The target is a polymerase nucleotidyl transferase domain-containing protein.

Target sequence: MAGIKIAEPTLQEIVRQLLTAGRPDKIILFGSTARGQSTIESDYDLLVVENTEQPRHLRAAPYRRALKNLGHPKDILVWTMREITEWQNVPNAFITTALREGRTLYER

Starting minibinder: MSISDLYKIIEFELDGKKYKLEVDGYQFSITGENINEATALKLAKYVKDNLAKEIYKDYSYSPERIAFFIEGDGVRYQFGSSLSFNKKEKLN

Folding the sequences together gives this model.
Amino acid sequence: MAGIKIAEPTLQEIVRQLLTAGRPDKIILFGSTARGQSTIESDYDLLVVENTEQPRHLRAAPYRRALKNLGHPKDILVWTMREITEWQNVPNAFITTALREGRTLYER
Amino acid sequence: MSISDLYKIIEFELDGKKYKLEVDGYQFSITGENINEATALKLAKYVKDNLAKEIYKDYSYSPERIAFFIEGDGVRYQFGSSLSFNKKEKLN
Repeated sequence: MAGIKIAEPTLQEIVRQLLTAGRPDKIILFGSTARGQSTIESDYDLLVVENTEQPRHLRAAPYRRALKNLGHPKDILVWTMREITEWQNVPNAFITTALREGRTLYER
Repeated sequence: MSISDLYKIIEFELDGKKYKLEVDGYQFSITGENINEATALKLAKYVKDNLAKEIYKDYSYSPERIAFFIEGDGVRYQFGSSLSFNKKEKLN
């Protein structure tokens, strides 16, 4: 069960960079790193919750640029609360897995 | 390339009928006419088994994260990557 976790100072810096790059309401660490299965510090996933009118596939680029010097996450997904509500009841979907197994790093 | 930047619209046929697949990262949305629950499951399985690998050919991805949102006949069908459970919801 025990796994390798990203160091807390690195997680704090990730949060700082994301908050500079956009306006997240919530930031969730998830994936193999959140479950303690990562073998490297840069193999992690992020879910950012924010209200935006941008199409979903355009939202992550500013965040990806902000984190380029911290090791790239495997995935950064940026969802609105409405989208999360729409999908959260699909079992084993990405979003339900992120919400169930993820660790909240920031919440406004 | 990052999955979060992936967006494609793909038209495909199954059993002589045409459908539209919208891929937005891990979210697969399928629309078409006369989609009931059995057809929705068949569409999700077809897309997962036959189209997903090509769709993601230039990406490193996690197949277990794929999820389906399929709308037809005033109903929304939702499946996770396993296809073993789904949610059915009437649309207003």

All structures and binding effects here are computed rather than measured, and would need experiments to confirm them.

Is the variant with tryptophan in place of the binder's Arg65 and aspartate in place of its Ser82 a poorer binder than the start? No, it is predicted to be far better. In its loop, Arg65 forms salt bridges with the target's Asp45 and Asp75 and rests against Phe94. Tryptophan trades those bridges for nonpolar contact with target Phe30, Ala93 and Phe94, while binder Gln27 gains a hydrogen bond to target Trp87. Loop position 82 makes no lasting contact either way. Neither mutation can take sole credit, and both carry forward into the reference, the best design so far.

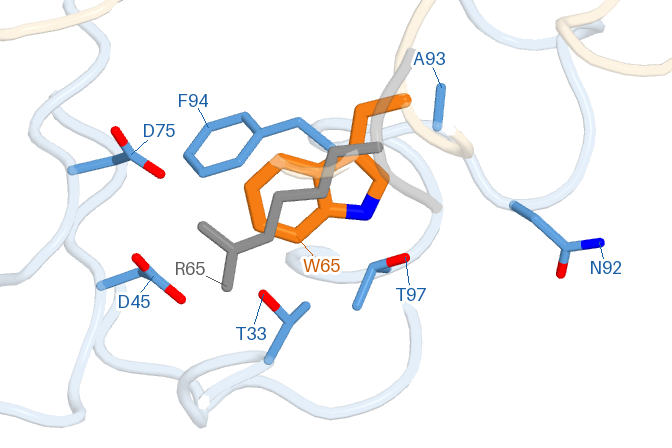
Tryptophan (orange) in place of binder Arg65 (gray), with target residues including Asp45, Asp75 and Phe94 in blue. Only one of the repeated predictions is pictured each time, with dashes for its possible hydrogen bonds; some don't hold up in repeat predictions, and the text doesn't count them.

Good or bad for binding: leucine in place of Ala67 and threonine in place of Asn86? Very good, by prediction. On the binder's fourth strand, Ala67 touches target Trp87 and Val90, whereas leucine reaches Trp79, Trp87, Ala93 and Phe94, plausibly filling this aromatic patch more fully. Binder loop position 86 goes from grazing the target to having no stable contact. Both mutations join the reference.

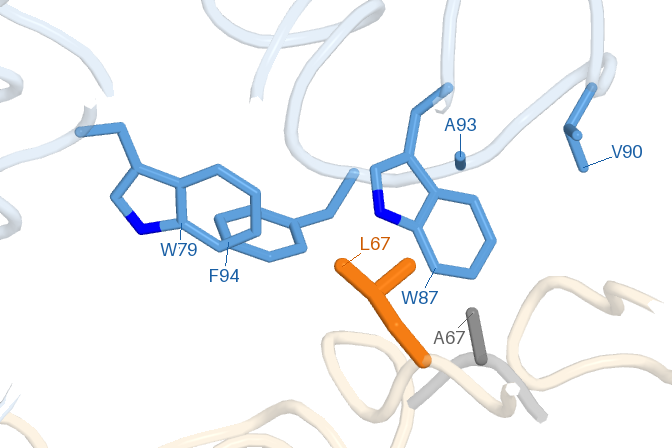
Leucine in place of binder Ala67, near target Trp79, Trp87 and Phe94.

Is threonine in place of Tyr7, with tyrosine in place of Trp65, an upgrade? No, it is a large predicted downgrade. In the reference, Tyr7 on the first strand lies against target His57, and Trp65 against target Phe30, Asp45, Leu77 and Phe94. The variant cannot be placed reliably on the target. Smaller side chains may cover these surfaces less well, though either mutation could be responsible.

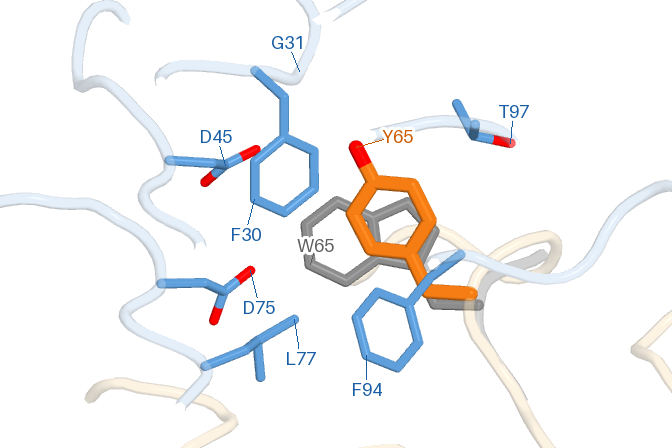
Tyrosine in place of binder Trp65, near target Phe30, Asp45, Leu77 and Phe94.

How does binding shift, if at all, with glutamate in place of Gln27 and glutamine in place of Asp82? It is predicted to shift sharply downward. Gln27, on the third strand, only skims the target. Glutamate forms a salt bridge with target Arg56, but binder Asp24 loses its own, suggesting that the acids compete for one partner. Position 82 stays at the fringe of the interface, though losing its charge may also matter.

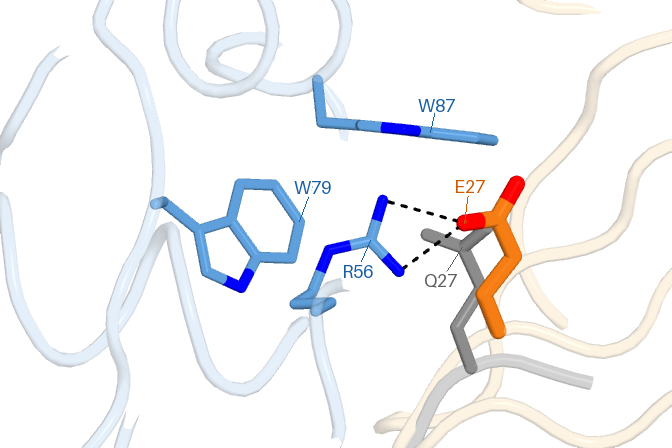
Glutamate in place of binder Gln27, near target Arg56, Trp79 and Trp87.

Could glutamine in place of Asp5 and asparagine in place of Asp24 give the binder a tighter hold? No, the computed hold is much looser. Asp5, in a loop, pairs with target Arg64, and Asp24, on the second strand, with target Arg56. Neutral amides cannot form these salt bridges, which may be why no dependable binding arrangement emerges.

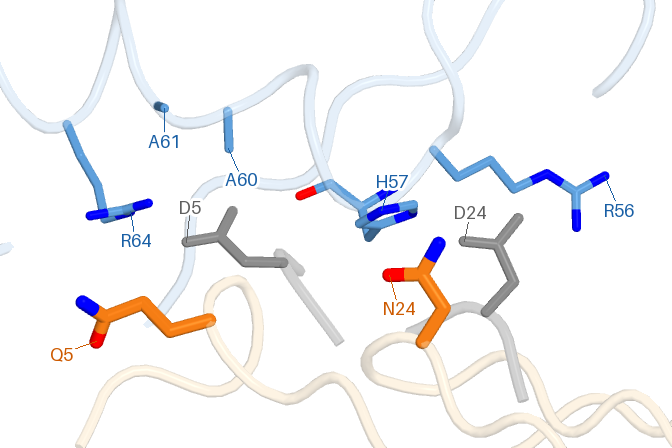
Glutamine and asparagine in place of binder Asp5 and Asp24, near target Arg64 and Arg56.

Is the variant with glutamate in place of Asp24 a poorer binder than the reference? Yes, it is predicted to be poorer. Glutamate keeps the salt bridge with target Arg56 and adds a hydrogen bond to its backbone, while binder Tyr26 gains one to target Asp75. The contacts do not explain the decline, but keeping the charge is evidently not enough here.

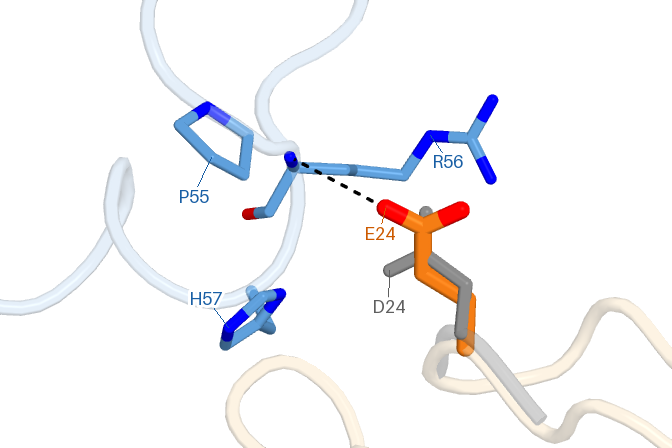
Glutamate in place of binder Asp24, near target Pro55, Arg56 and His57.

Good or bad for binding: glutamate in place of Asp24 together with serine in place of Leu67? Neither, as predicted binding is about the same. Glu24 now hydrogen-bonds to target His57 and the backbone of Arg56, without the salt bridge. Serine keeps contact with target Trp87 and Ala93, loses Trp79, and swaps packing against Phe94 for a hydrogen bond to its backbone. Since glutamate alone does worse, serine appears to compensate. The reference stays unchanged.

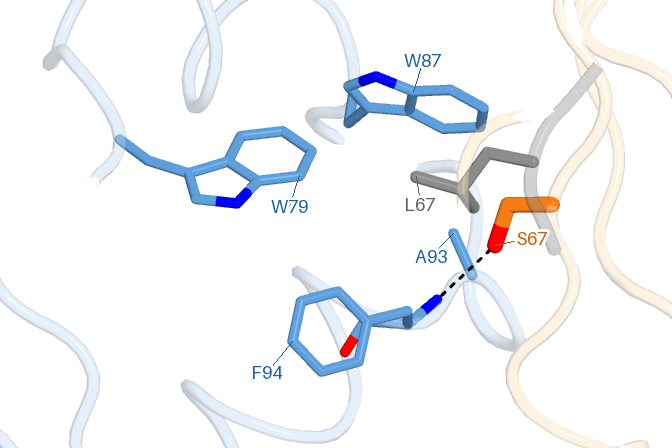
Serine in place of binder Leu67, near target Trp79, Trp87, Ala93 and Phe94.

Is tryptophan in place of Tyr7, with glycine in place of Asp24, an upgrade? No, the prediction is a steep downgrade. Glycine removes the side chain that pairs with target Arg56 and may loosen its strand, while tryptophan may fit less well against target His57. With no trustworthy model of this complex, both explanations are tentative.

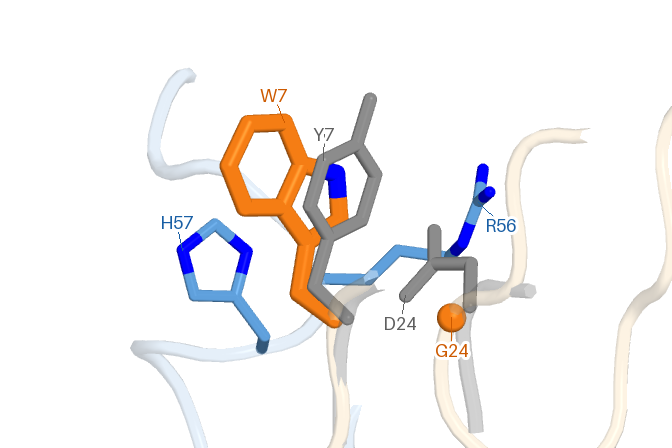
Tryptophan and glycine in place of binder Tyr7 and Asp24, near target Arg56 and His57.

Which way, if any, does binding move with arginine in place of Leu6 and valine in place of Phe69? Predicted binding moves downward. Loop position 6 only brushes target His57 with either side chain. On the fourth strand, Phe69 lies against target Glu86 and Trp87, but the smaller valine reaches only Trp87. Binder Asp24 also loses its salt bridge to target Arg56, and either loss could contribute.

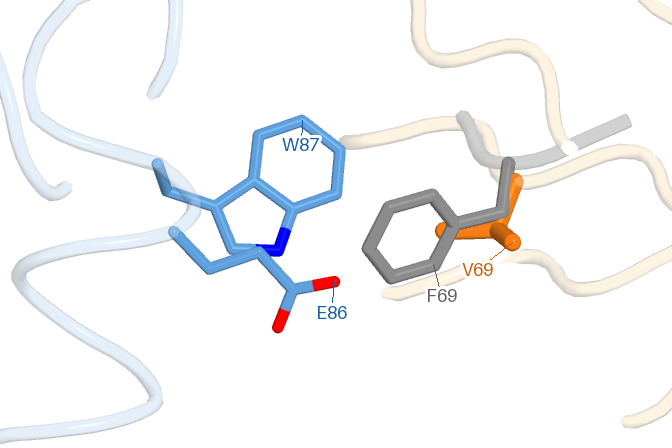
Valine in place of binder Phe69, near target Glu86 and Trp87.

Could asparagine in place of Asp24 and phenylalanine in place of Gln27 tighten the hold? No, the modelled hold is far looser. Phenylalanine settles against target Arg56, Trp79 and Trp87, which glutamine hardly reaches. Asparagine hydrogen-bonds to the backbone of target His57 but gives up the salt bridge with Arg56. The added packing may not repay the lost charge, or the ring may itself be a poor fit.

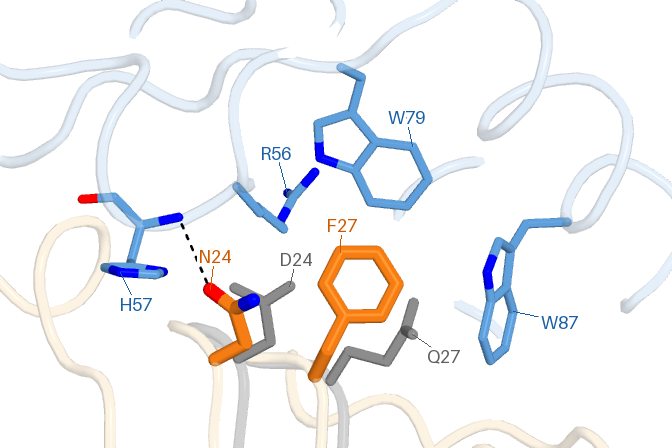
Asparagine and phenylalanine in place of binder Asp24 and Gln27, near target Arg56, His57, Trp79 and Trp87.

Does arginine in place of Trp65 make a poorer binder than the reference? No, it is predicted to make a better one, and it becomes the new reference. Arginine keeps contact with target Phe30 and Phe94 and restores the salt bridges with Asp45 and Asp75. A long chain with a positive tip seems to suit this mix of rings and acids. The earlier gain with tryptophan may therefore owe more to Asp82, although binder positions 67 and 86 have changed since.

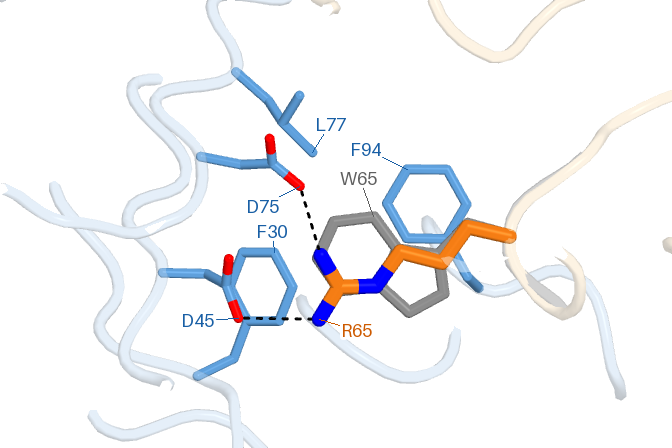
Arginine in place of binder Trp65, near target Phe30, Asp45, Asp75 and Phe94.

Good or bad for binding: lysine in place of Ser62 and alanine in place of Leu67? Very bad, by prediction. Ser62, in a loop, hydrogen-bonds to target Lys74, so lysine could bring like charges together. Alanine would shrink the contact that leucine makes around target Trp79 and Phe94. The binder's placement becomes uncertain, and the two effects cannot be separated.

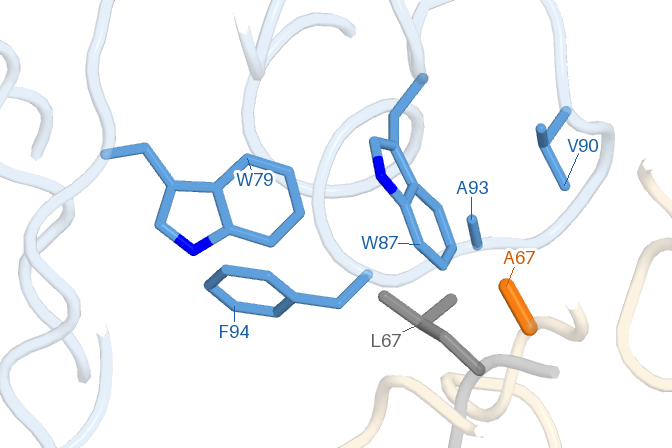
Alanine in place of binder Leu67, near target Trp79, Trp87 and Phe94.

Is histidine in place of Leu6, with glutamine in place of Glu64, an upgrade? No, it is a major computed downgrade. Before and after, these loop positions merely graze target His57 and Phe94, respectively, so their own contacts explain little. Elsewhere, binder Asp24, Gln27 and Arg65 lose packing against target Arg56, Trp87 and Phe30, respectively, hinting at an indirect effect.

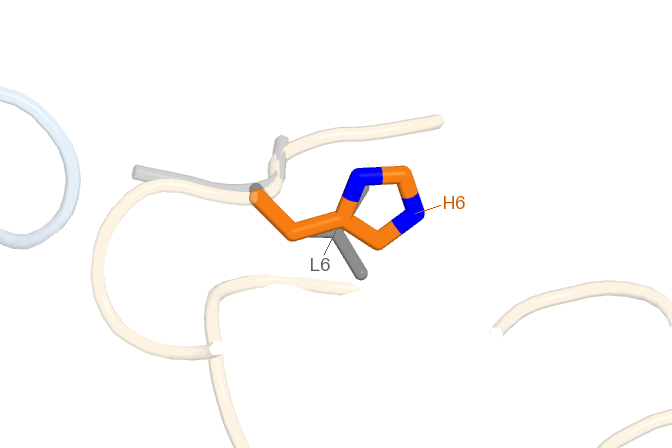
Histidine in place of binder Leu6, with no target residue near enough to show.

How does binding respond to lysine in place of Tyr26? It is predicted to fall steeply. This loop tyrosine hydrogen-bonds to target Asp75 and leans on target Phe94. Lysine could in principle pair with the aspartate, yet the variant finds no convincing position on the target, suggesting that the ring and its hydroxyl matter more than a complementary charge.

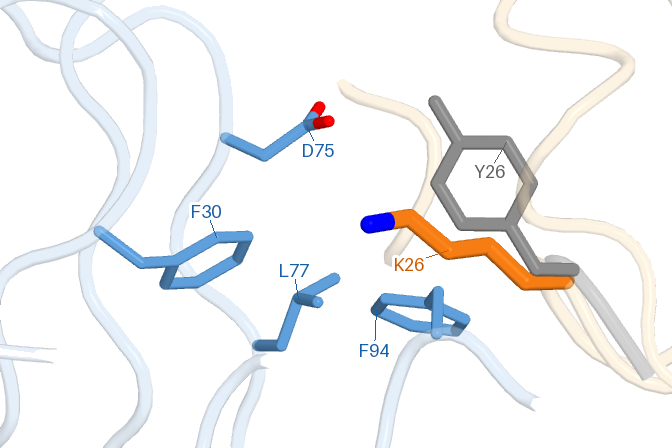
Lysine in place of binder Tyr26, overlaid on the reference pose near target Asp75 and Phe94.

Could glutamine in place of Ser4 give a tighter hold? No, a much looser hold is expected. The loop serine hydrogen-bonds to the backbone of target Ile76, and with glutamine the bound arrangement is unclear. So close an approach to the target's main chain probably leaves little room for a longer side chain.

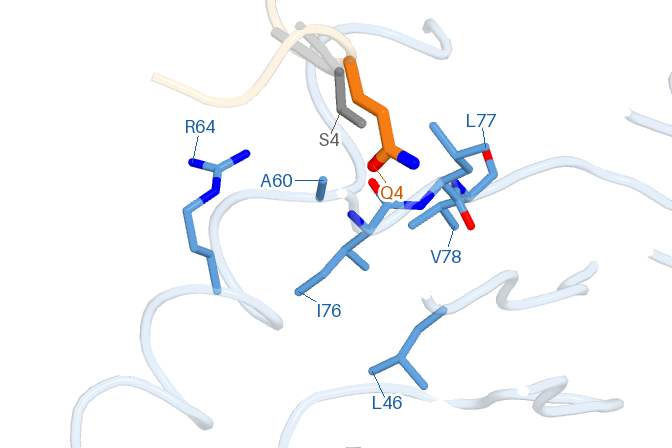
Glutamine in place of binder Ser4, overlaid on the reference pose near target Arg64, Ile76 and Leu77.

Is the variant with lysine in place of Tyr7 a poorer binder than the reference? Yes, it is predicted to be far poorer. Tyrosine offers target His57 a flat ring to rest against, which flexible, charged lysine presumably cannot imitate. The modelled complex is too uncertain to show what lysine does instead.

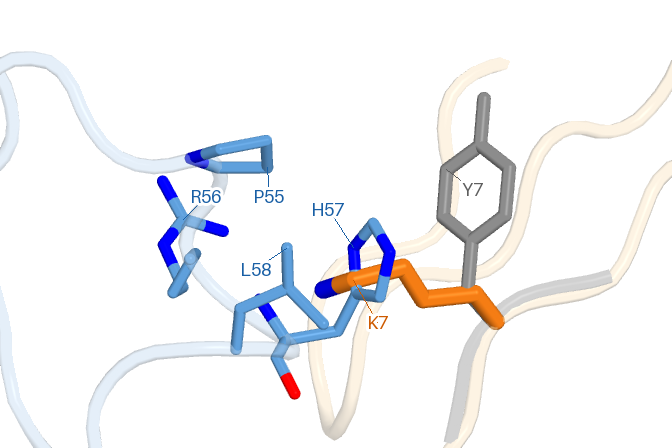
Lysine in place of binder Tyr7, overlaid on the reference pose near target Arg56 and His57.

The best design overall has leucine in place of Ala67, aspartate in place of Ser82 and threonine in place of Asn86, with Arg65 as at the start. It is predicted to bind far better than the starting design, through a confidently modelled interface.

Final sequence: MSISDLYKIIEFELDGKKYKLEVDGYQFSITGENINEATALKLAKYVKDNLAKEIYKDYSYSPERILFFIEGDGVRYQFGSDLSFTKKEKLN

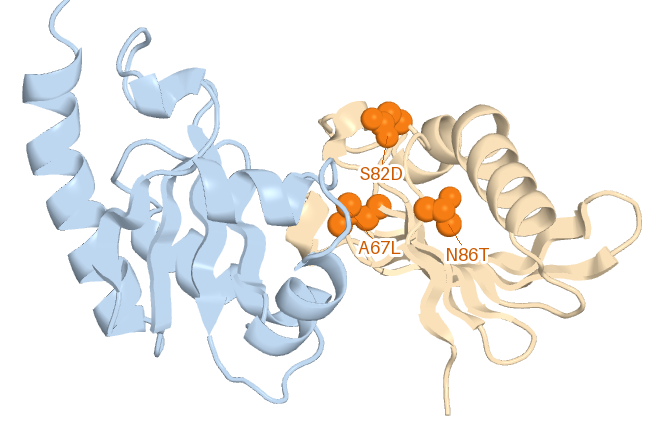
The final complex, with the target pale blue, the binder pale orange and side chains that differ from the start as orange spheres.

For this target, the predictions favor precisely placed charges: binder Asp5 against target Arg64, binder Asp24 against target Arg56, and binder Arg65 against target Asp45 and Asp75. They also favor a small hydrogen-bonding serine at binder position 4, and tyrosines at 7 and 26 facing target His57 and Phe94.

Around target Trp87, the favored binder uses hydrophobic Leu67 and Phe69, although serine at 67 does about as well when paired with Glu24. Its Gln27, Ser62, Phe69, Asp82 and Thr86 are reasonable to keep, but none is tested alone, and contacts offer no clear role for the last two.

The predictions argue against lysine at binder position 7 or 26, glutamine at 4, and lengthening Asp24 on its own. Every variant that removes the charge at 24 also fares much worse, though always alongside a second mutation. Extra contacts are no guarantee of better predicted binding, especially when an existing salt bridge is lost along the way.